# Side-chain substitutions in a minibinder against Protein F-93

The binder covered a patch of Protein F-93 running along its C-terminal helix and onto the neighboring N-terminal segment. Aromatic and aliphatic side chains filled much of this surface, with polar groups among them and charges around the rim. The binder, 77 residues long, lay across it using mainly its first two helices.

Target sequence: MKSTPFFYPEAIVLAYLYDNEGIATYDLYKKVNAEFPMSTATFYDAKKFLIQEGFVKERQERGEKRLYLTEKGKLFAISLKTAIETYKQIKKR

Starting binder: DEEEEEFSEKEKKFFKKMILVALELLEELVKETKDVETAESRLAQILRSASAVGLLSPEEVKKIEEKFKKVIEKYVQ

Structure prediction before any mutation:
């Protein structure tokens, strides 16, 4: 497929957090970057947006900053994860 | 001032853009794989979520469902 659908970085990050609540922030970056390459600057800007808009919260736990979904974040994340998984299924074929 | 669970204009715009992307991907899924069952399950999940947050009216949901039925008819015989 020549065209790839555009996924906003904040949507990708939110989608990947759905099954990874409590993950260390950098470990989430590594998971995201492996499939949807983005700079650390892009990733951290997306995280900032998600926190600022109330989708994600960050807590210092066990020596690391860890990410969690808010209730609002959970409502949005499930649809975004579905879109990402659909894309991956199409690309895998 | 008591608008709990209110969604900002930024949040609504962000979600609507991603719904459009997701619908395009589901159409492509049907076209490329003929996996109607997965596509319908994922469509239902997206529409349920969007309705729960107040981003799609029942009328909009029905239009999307009708459009998707035509997609299935077009690519799956």
């Amino acid at each position: 497929m020549k065209s790839t659908p555009f996924f906003y970085p904040e949507a990708i990050v939110l989608a990947y957090l759905y099954d990874n609540e409590g993950i260390a922030t950098y470990d989430l970056y590594k998971k995201v970057n492996a499939e949807f390459p983005m700079s650390t600057a892009t990733f951290y800007d997306a995280k900032k947006f998600l926190i600022q808009e109330g989708f994600v919260k960050e807590r210092q736990e066990r020596g690391e900053k860890r990410l969690y979904l808010t209730e609002k974040g959970k409502l949005f994340a499930i649809s975004l994860k579905t879109a990402i998984e659909t894309y991956k299924q199409i690309k895998k074929r | 001032d008591e608008e709990e669970e209110e969604f900002s204009e930024k949040e609504k715009k962000f979600f609507k853009k991603m719904i459009l992307v997701a619908l395009e991907l589901l159409e492509e899924l049907v076209k490329e794989t003929k996996d109607v069952e997965t596509a319908e399950s994922r469509l239902a999940q997206i529409l349920r979520s969007a309705s729960a947050v107040g981003l799609l009216s029942p009328e909009e949901v029905k239009k999307i469902e009708e459009k998707f039925k035509k997609v299935i008819e077009k690519y799956v015989q």

None of these binders was made or assayed; the structures and binding effects were all computed. Each mutant was built from and compared with the reference, meaning the best design so far. All substitutions were in the binder.

## Glu5 to Phe

With Glu5 changed to Phe, the predicted verdict for binding was essentially no change. This loop glutamate had no steady contact, whereas the ring lay against target Lys72. One peripheral contact apparently added little, and the starting design remained the reference.

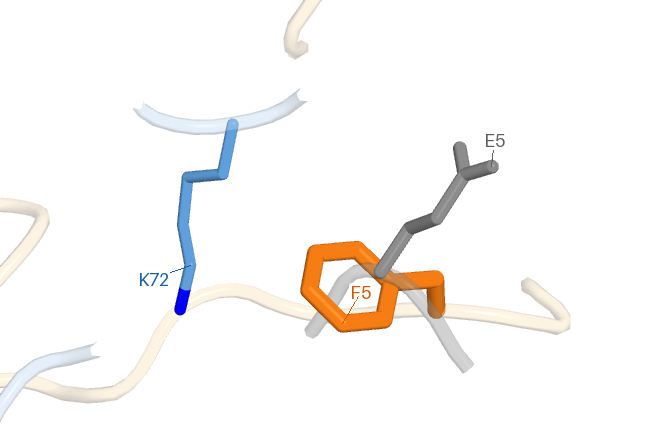
Glu5 to Phe beside target Lys72, with the old side chain gray, the new one orange and target residues blue. These views use one predicted model apiece and draw its polar contacts as dashes; a bond that most other predictions lack is treated as absent in the text.

## Phe7 to His and Arg42 to Trp

All told, this mutant was predicted to bind more weakly. Binder Phe7 had rested on target Lys72 and Phe76, while Arg42, in helix 2, had touched target Thr82 and hydrogen-bonded to Thr86 and Gln89. No reliable binding pose emerged, so neither the more polar histidine nor the bulky tryptophan could be singled out.

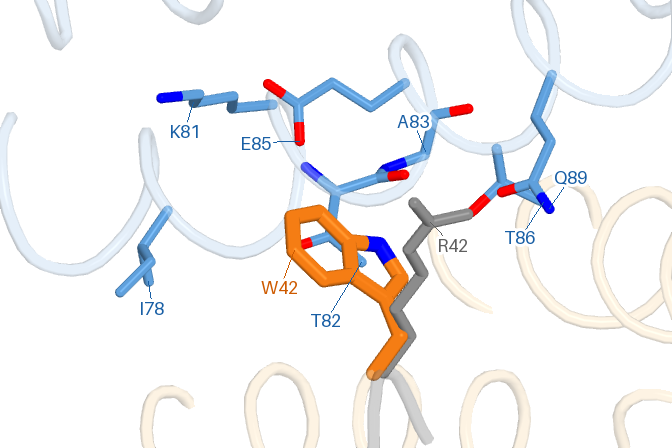
Arg42 to Trp, overlaid on the earlier pose, near target Thr82, Glu85, Thr86 and Gln89.

## Glu11 to Val and Leu29 to Pro

Taken as a pair, Glu11 to Val and Leu29 to Pro lowered the expected affinity. Glu11 had formed a salt bridge with target Lys72, despite sitting near the like-charged Glu53. Leu29 had contacted target Thr86, Gln89 and Ile90. Proline may have disrupted helix 1, but the mutant's pose was too uncertain to tell.

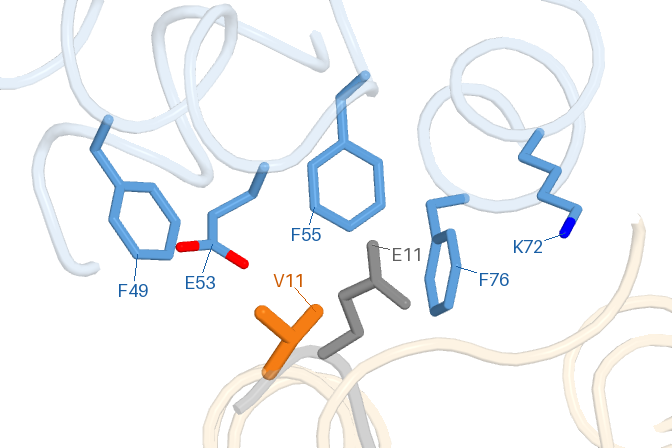
Glu11 to Val among target Glu53, Phe55, Lys72 and Phe76.

## Val53 to Leu

When Val53 to Leu was introduced, predicted binding stayed about level. Both side chains reached from helix 2 to target Leu75 and Phe76, so the extra carbon found no new partner. Elsewhere, binder Glu32 stopped packing against target Arg93. The substitution was not kept.

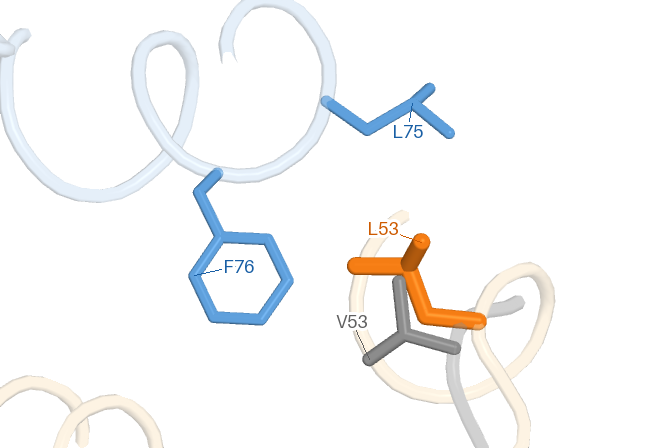
Val53 to Leu against target Leu75 and Phe76.

## Ser8 to Asn and Arg42 to Tyr

Overall, the mutant with Ser8 to Asn and Arg42 to Tyr was computed to bind less well. Ser8, in the opening loop, had only grazed target Glu53. Tyrosine lacks arginine's charge and its several hydrogen-bond donors, making position 42 the likelier cause, though the pair could not be separated and no dependable pose was found.

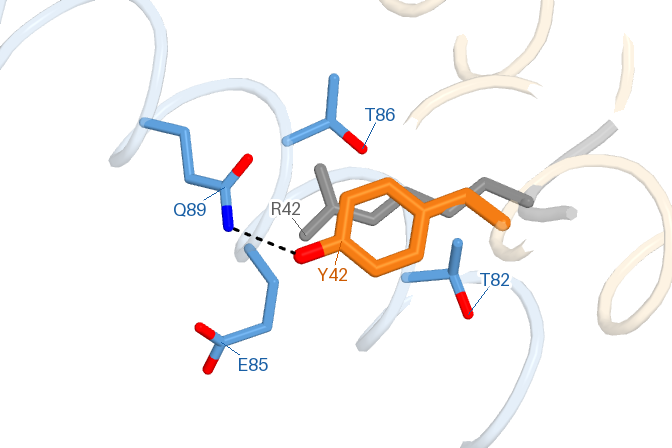
Arg42 to Tyr near target Thr82, Glu85, Thr86 and Gln89.

## Leu25 to Ile and Glu28 to Leu

Together, these helix 1 substitutions were predicted to loosen binding. Leu25 had nestled among target Pro5, Phe7, Ala83, Thr86, Tyr87 and Ile90, with Glu28 also touching Ile90. Isoleucine branches closer to the backbone and may have fitted that pocket poorly. However, the mutant could not be placed with confidence, and Leu28 may have contributed.

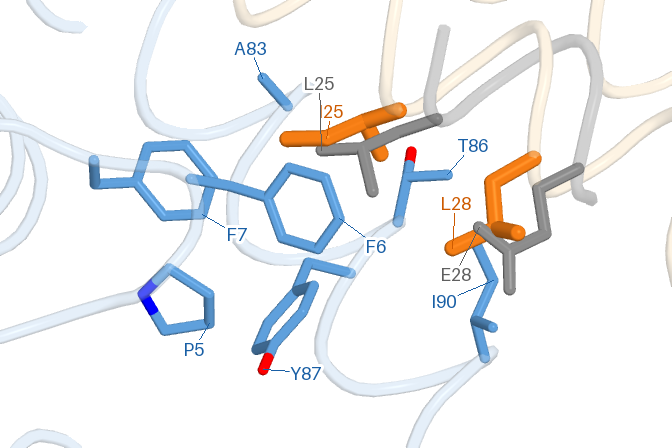
Leu25 to Ile and Glu28 to Leu near target Phe7, Thr86, Tyr87 and Ile90.

## Arg42 to Leu

With only Arg42 changed to Leu, the computed verdict was impaired binding. Leucine suits a helix, but its side chain cannot hydrogen-bond to target Thr86 or Gln89. The pose became unreliable, suggesting that arginine's polar tip helped locate helix 2.

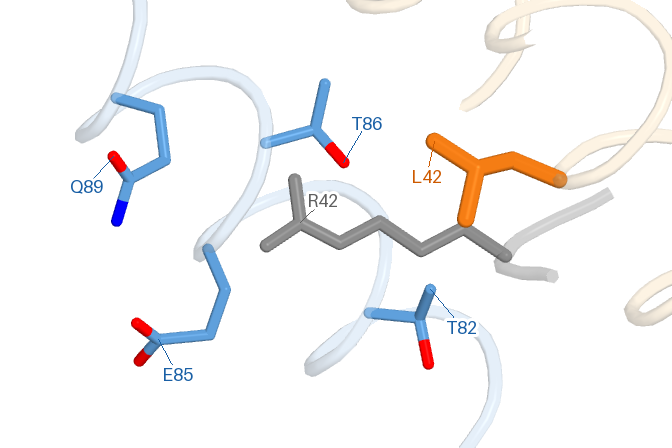
Arg42 to Leu facing target Thr82, Glu85, Thr86 and Gln89.

## Leu26 to Phe

The Leu26 to Phe mutant came out as a weaker binder in the predictions. Leu26, in helix 1, had leaned on target Thr86. A rigid ring may have crowded the space between the helices, although without a trustworthy pose this remained a guess.

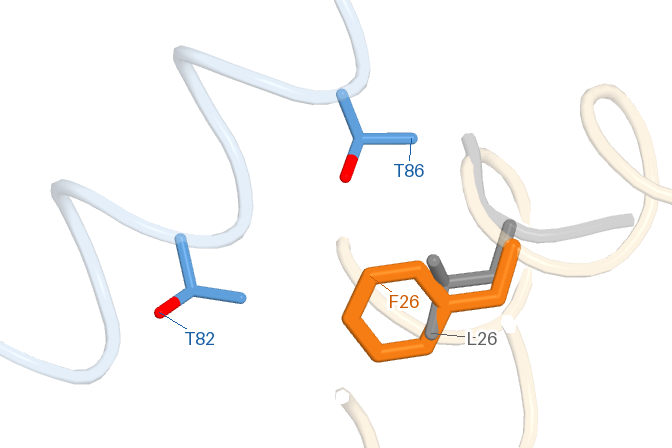
Leu26 to Phe near target Thr82 and Thr86.

## Arg42 to Ile

Taken alone, Arg42 to Ile was expected to bind less tightly than the reference. Again the donors for target Thr86 and Gln89 were removed, and again no convincing pose resulted. Aromatic and aliphatic replacements had fared alike, consistent with a need for arginine's reach and polarity. The starting design was still the reference.

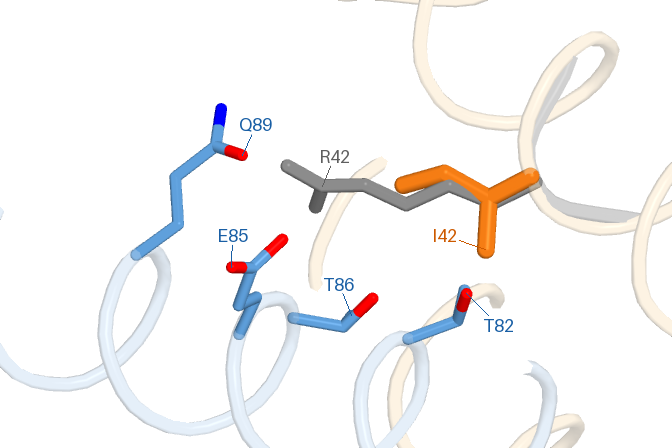
Arg42 to Ile, overlaid on the earlier pose, near target Thr82, Glu85, Thr86 and Gln89.

## Glu5 to Phe and Thr33 to Val

Introducing Glu5 to Phe with Thr33 to Val improved predicted binding, and this mutant became the reference. Neither original residue had held a steady contact. Phe5 now met target Glu71 and Leu75, and Val33, late in helix 1, met target Ile90 and Arg93. Binder Ser49 lost its hydrogen bond to the backbone of target Leu75.

Exchanging threonine's hydroxyl for a methyl plausibly suited target Ile90. Phe5 alone had made little difference, which pointed to Val33 or to the combination, since the ring also sat differently here.

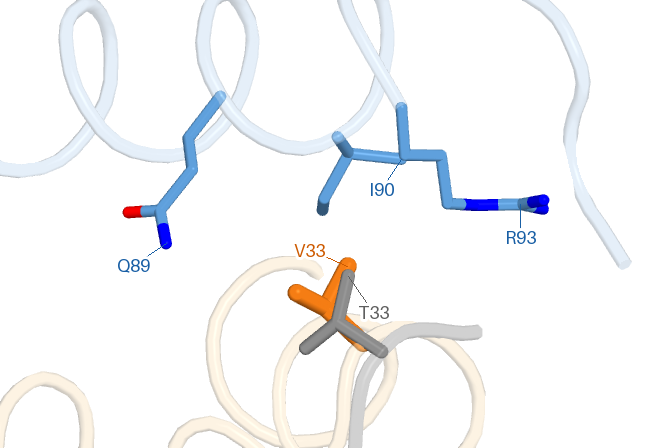
Thr33 to Val beside target Gln89, Ile90 and Arg93.

## Glu11 to Ala and Phe15 to Tyr

All told, this mutant was predicted to bind far more strongly, and it became the reference. Ala11 gave up the salt bridge to target Lys72 but removed a negative charge beside target Glu53, packing against that residue and Phe55. Tyr15 kept the ring contact with target Phe76 and added contact and a hydrogen bond with Ser79. Binder Ser8 also gained a hydrogen bond to target Glu53.

Relieved repulsion and a well-placed hydroxyl were both plausible reasons, and neither helix 1 substitution was tried alone.

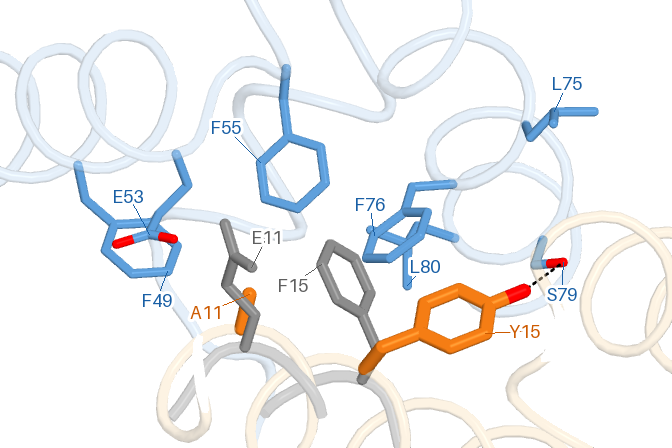
Glu11 to Ala and Phe15 to Tyr near target Glu53, Phe55, Phe76 and Ser79.

## Ile46 to Val

By itself, Ile46 to Val left the expected affinity about the same and was not kept. The shorter helix 2 side chain still touched target Thr82 but no longer packed against Ser79. Binder Leu25 and Leu55 lost contact with target Pro5 and Phe76, respectively, while binder Glu32 gained a salt bridge to target Arg93, perhaps compensating.

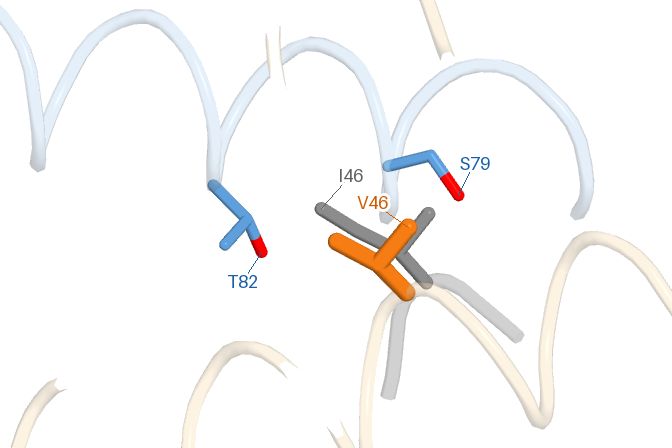
Ile46 to Val beside target Ser79 and Thr82.

## Phe14 to Met

When Phe14 became Met, the predicted verdict was better binding, giving a new reference. The helix 1 ring had touched target Tyr8, Glu10, Ala11, Phe49, Phe76 and Leu80; methionine retained only Tyr8, Glu10 and Phe76.

Around it, binder Lys10 gained a salt bridge to target Glu10, the Ser8 backbone hydrogen-bonded to target Glu53, and Ser49 reached target Ile78. Binder Leu29 and Val33 left target Ile90, and Val53 left target Phe76. A slimmer, flexible side chain may have let the binder settle into a better position.

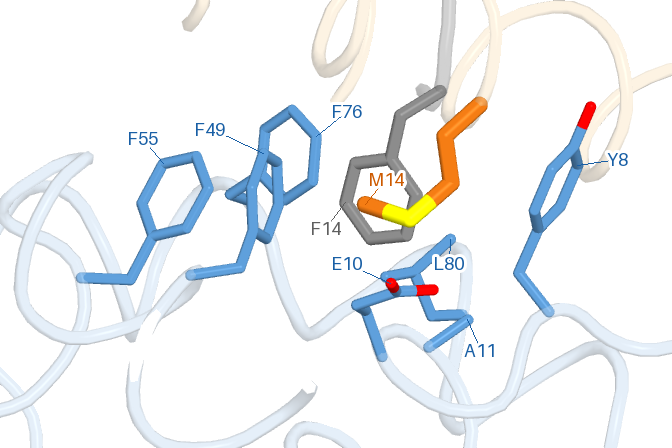
Phe14 to Met among target Tyr8, Glu10, Phe49, Phe76 and Leu80.

## Asp1 to Asn

Overall, the Asp1 to Asn mutant was computed to bind much like the reference, which stayed in place. Asparagine removed a negative charge near target Glu71 but made no steady contact. Repulsion at a presumably mobile chain end seemed to cost little.

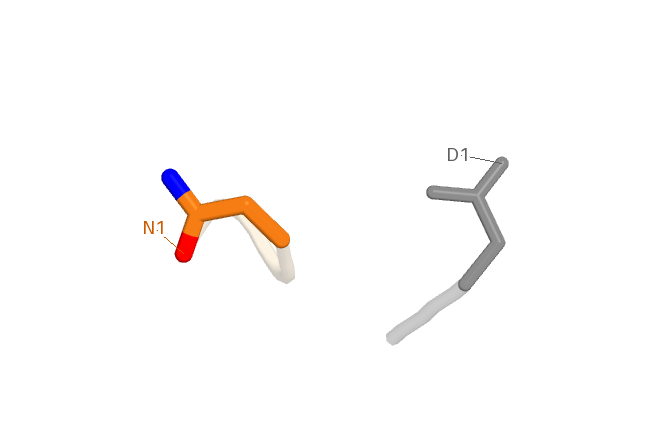
Asp1 to Asn, with the old binder overlaid on the new pose and no target residue close enough to draw.

## Glu6 to Gly and Tyr15 to Leu

Taken together, Glu6 to Gly and Tyr15 to Leu weakened predicted binding and were dropped. Gly6 preserved the loop's backbone hydrogen bond to target Lys72. Leu15 touched target Phe55 and Phe76 but lost Ser79, which now hydrogen-bonded to binder Gln45. The Lys10 salt bridge and Ser8 backbone bond also disappeared, although Leu29 and Val33 regained target Ile90. Losing tyrosine's hydroxyl was a plausible cause, as was a floppier loop.

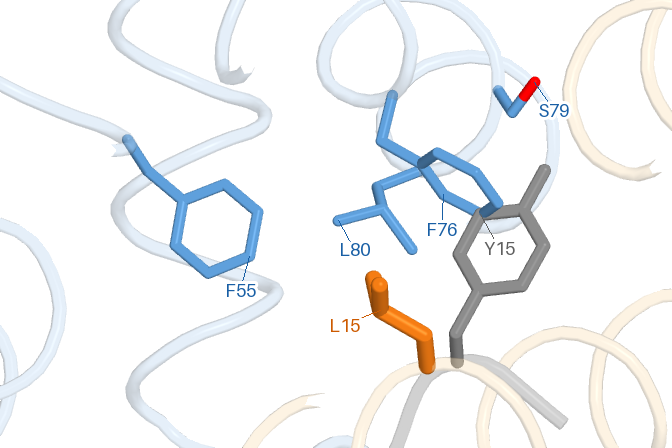
Tyr15 to Leu near target Phe55, Phe76, Ser79 and Leu80.

## Phe7 to Lys and Glu28 to Val

With Phe7 to Lys and Glu28 to Val introduced, the modelled verdict was little change, so neither was kept. Binder Phe7 had packed against target Phe55, Lys72 and Phe76, whereas lysine only brushed Phe49, Gln52 and Glu53. Val28 held target Ile90 but lost Met1. The loop's Glu6 backbone bond went too, while binder Glu32 paired with target Arg93 and Tyr15 reached target Leu80. The ring at position 7 appeared dispensable in this setting.

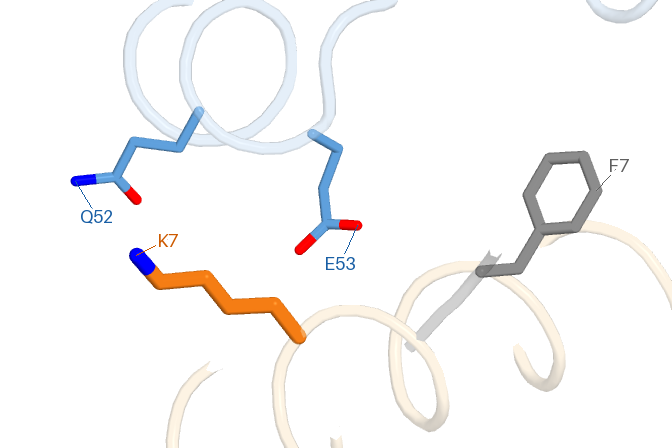
Phe7 to Lys near target Gln52 and Glu53, with the old binder overlaid on the new pose.

## Lys17 to Ser

On balance, the Lys17 to Ser mutant was predicted to bind about as before and was set aside. Lysine had lain along target Tyr8 from helix 1, and serine scarcely reached it. Binder Met18 also lost that tyrosine, while Val21 picked up target Pro5. Packing at this edge seemed to matter little.

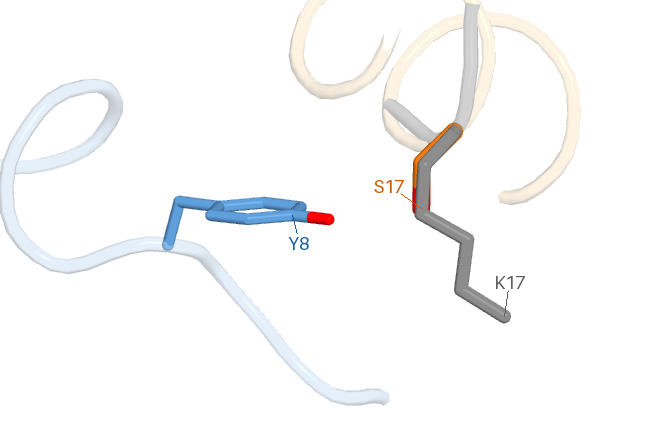
Lys17 to Ser beside target Tyr8.

## Ala11 to Lys and Ile19 to His

As a pair, Ala11 to Lys and Ile19 to His were expected to bind far less tightly and were dropped. Lys11 traded alanine's contact with target Phe55 for a salt bridge to Glu53. Ile19 had hardly touched target Ser79; histidine hydrogen-bonded to it and contacted Phe76.

However, binder Ser8 lost its hydrogen bonds to target Glu53, and Glu6 lost its backbone bond to target Lys72. Either larger side chain may have displaced the opening loop, outweighing the new polar contacts.

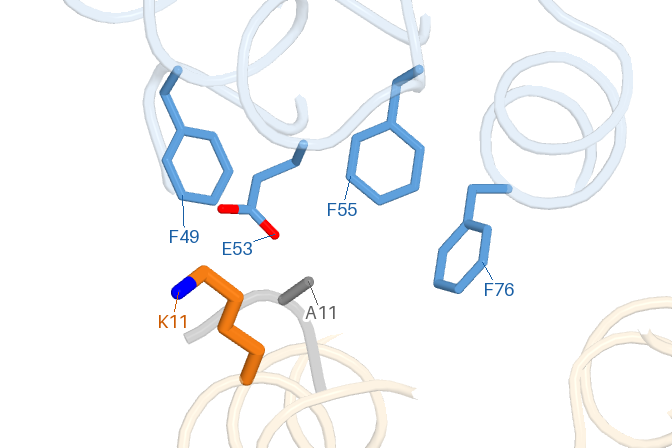
Ala11 to Lys among target Phe49, Glu53, Phe55 and Phe76.

## Lys17 to Met and Met18 to Trp

When Lys17 to Met and Met18 to Trp were introduced, predicted binding fell sharply, and the reference stood. Met17 kept the contact with target Tyr8. Trp18 retained target Tyr8, Ala11 and Leu80, but exchanged Phe7 for Glu10 and Phe76. Binder Ala22 and Ser49 came away from target Ala83 and Ile78, respectively, and the Ser8 backbone bond was lost. Since position 17 had tolerated serine, a wedging tryptophan was the likelier explanation, though it was never tried alone.

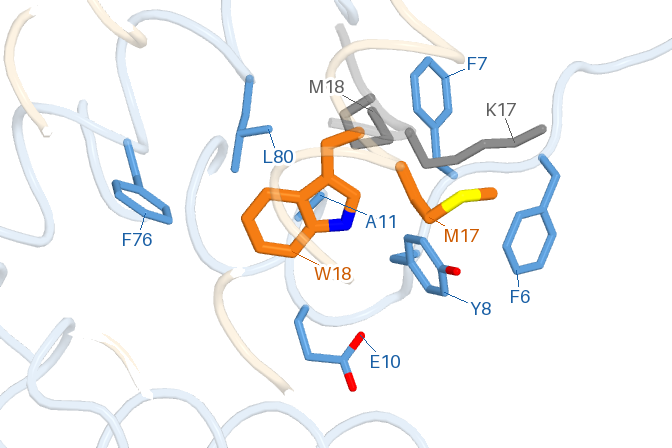
Met18 to Trp and Lys17 to Met near target Phe7, Tyr8, Ala11, Phe76 and Leu80.

## The resulting design

The best design combined Glu5 to Phe, Glu11 to Ala, Phe14 to Met, Phe15 to Tyr and Thr33 to Val. It was predicted to bind far better than the start, with a confidently modelled interface.

Final binder: DEEEFEFSEKAKKMYKKMILVALELLEELVKEVKDVETAESRLAQILRSASAVGLLSPEEVKKIEEKFKKVIEKYVQ

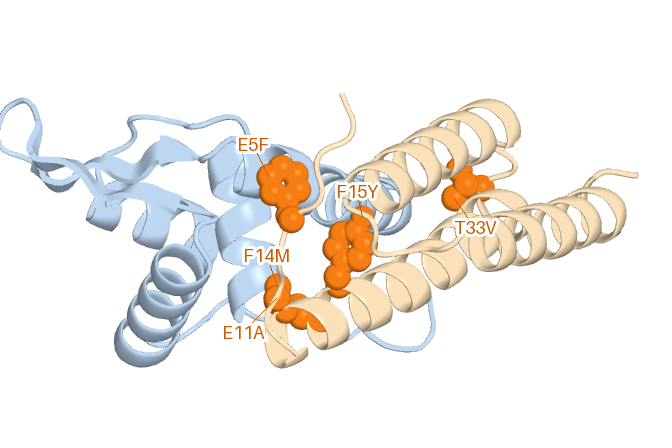
The final complex, with the target pale blue, the binder pale orange and side chains that differ from the start as orange spheres.

## What this target wanted from a binder

The predictions favored a closely fitting hydrophobic face on helix 1: flexible methionines at binder positions 14 and 18 by target Tyr8, Phe76 and Leu80, and leucines at 25, 26 and 29 around target Thr86. Polar partners complemented it, most clearly binder Arg42 for target Thr86 and Gln89. Binder Tyr15, bonding to target Ser79, and a small, neutral Ala11, leaving room for Ser8 to reach target Glu53, were favored as a pair. So were Phe5 and Val33 at the rim, while binder positions 1, 7, 17, 46 and 53 tolerated the changes tried in at least one setting.

The predictions argued against hydrophobic replacements for Arg42 and a ring at position 26. Less certainly, because they came in pairs, they disfavored proline in helix 1, isoleucine at 25 and bulkier side chains at 11, 18 and 19. New contacts were a poor guide when they came at the expense of the surrounding fit.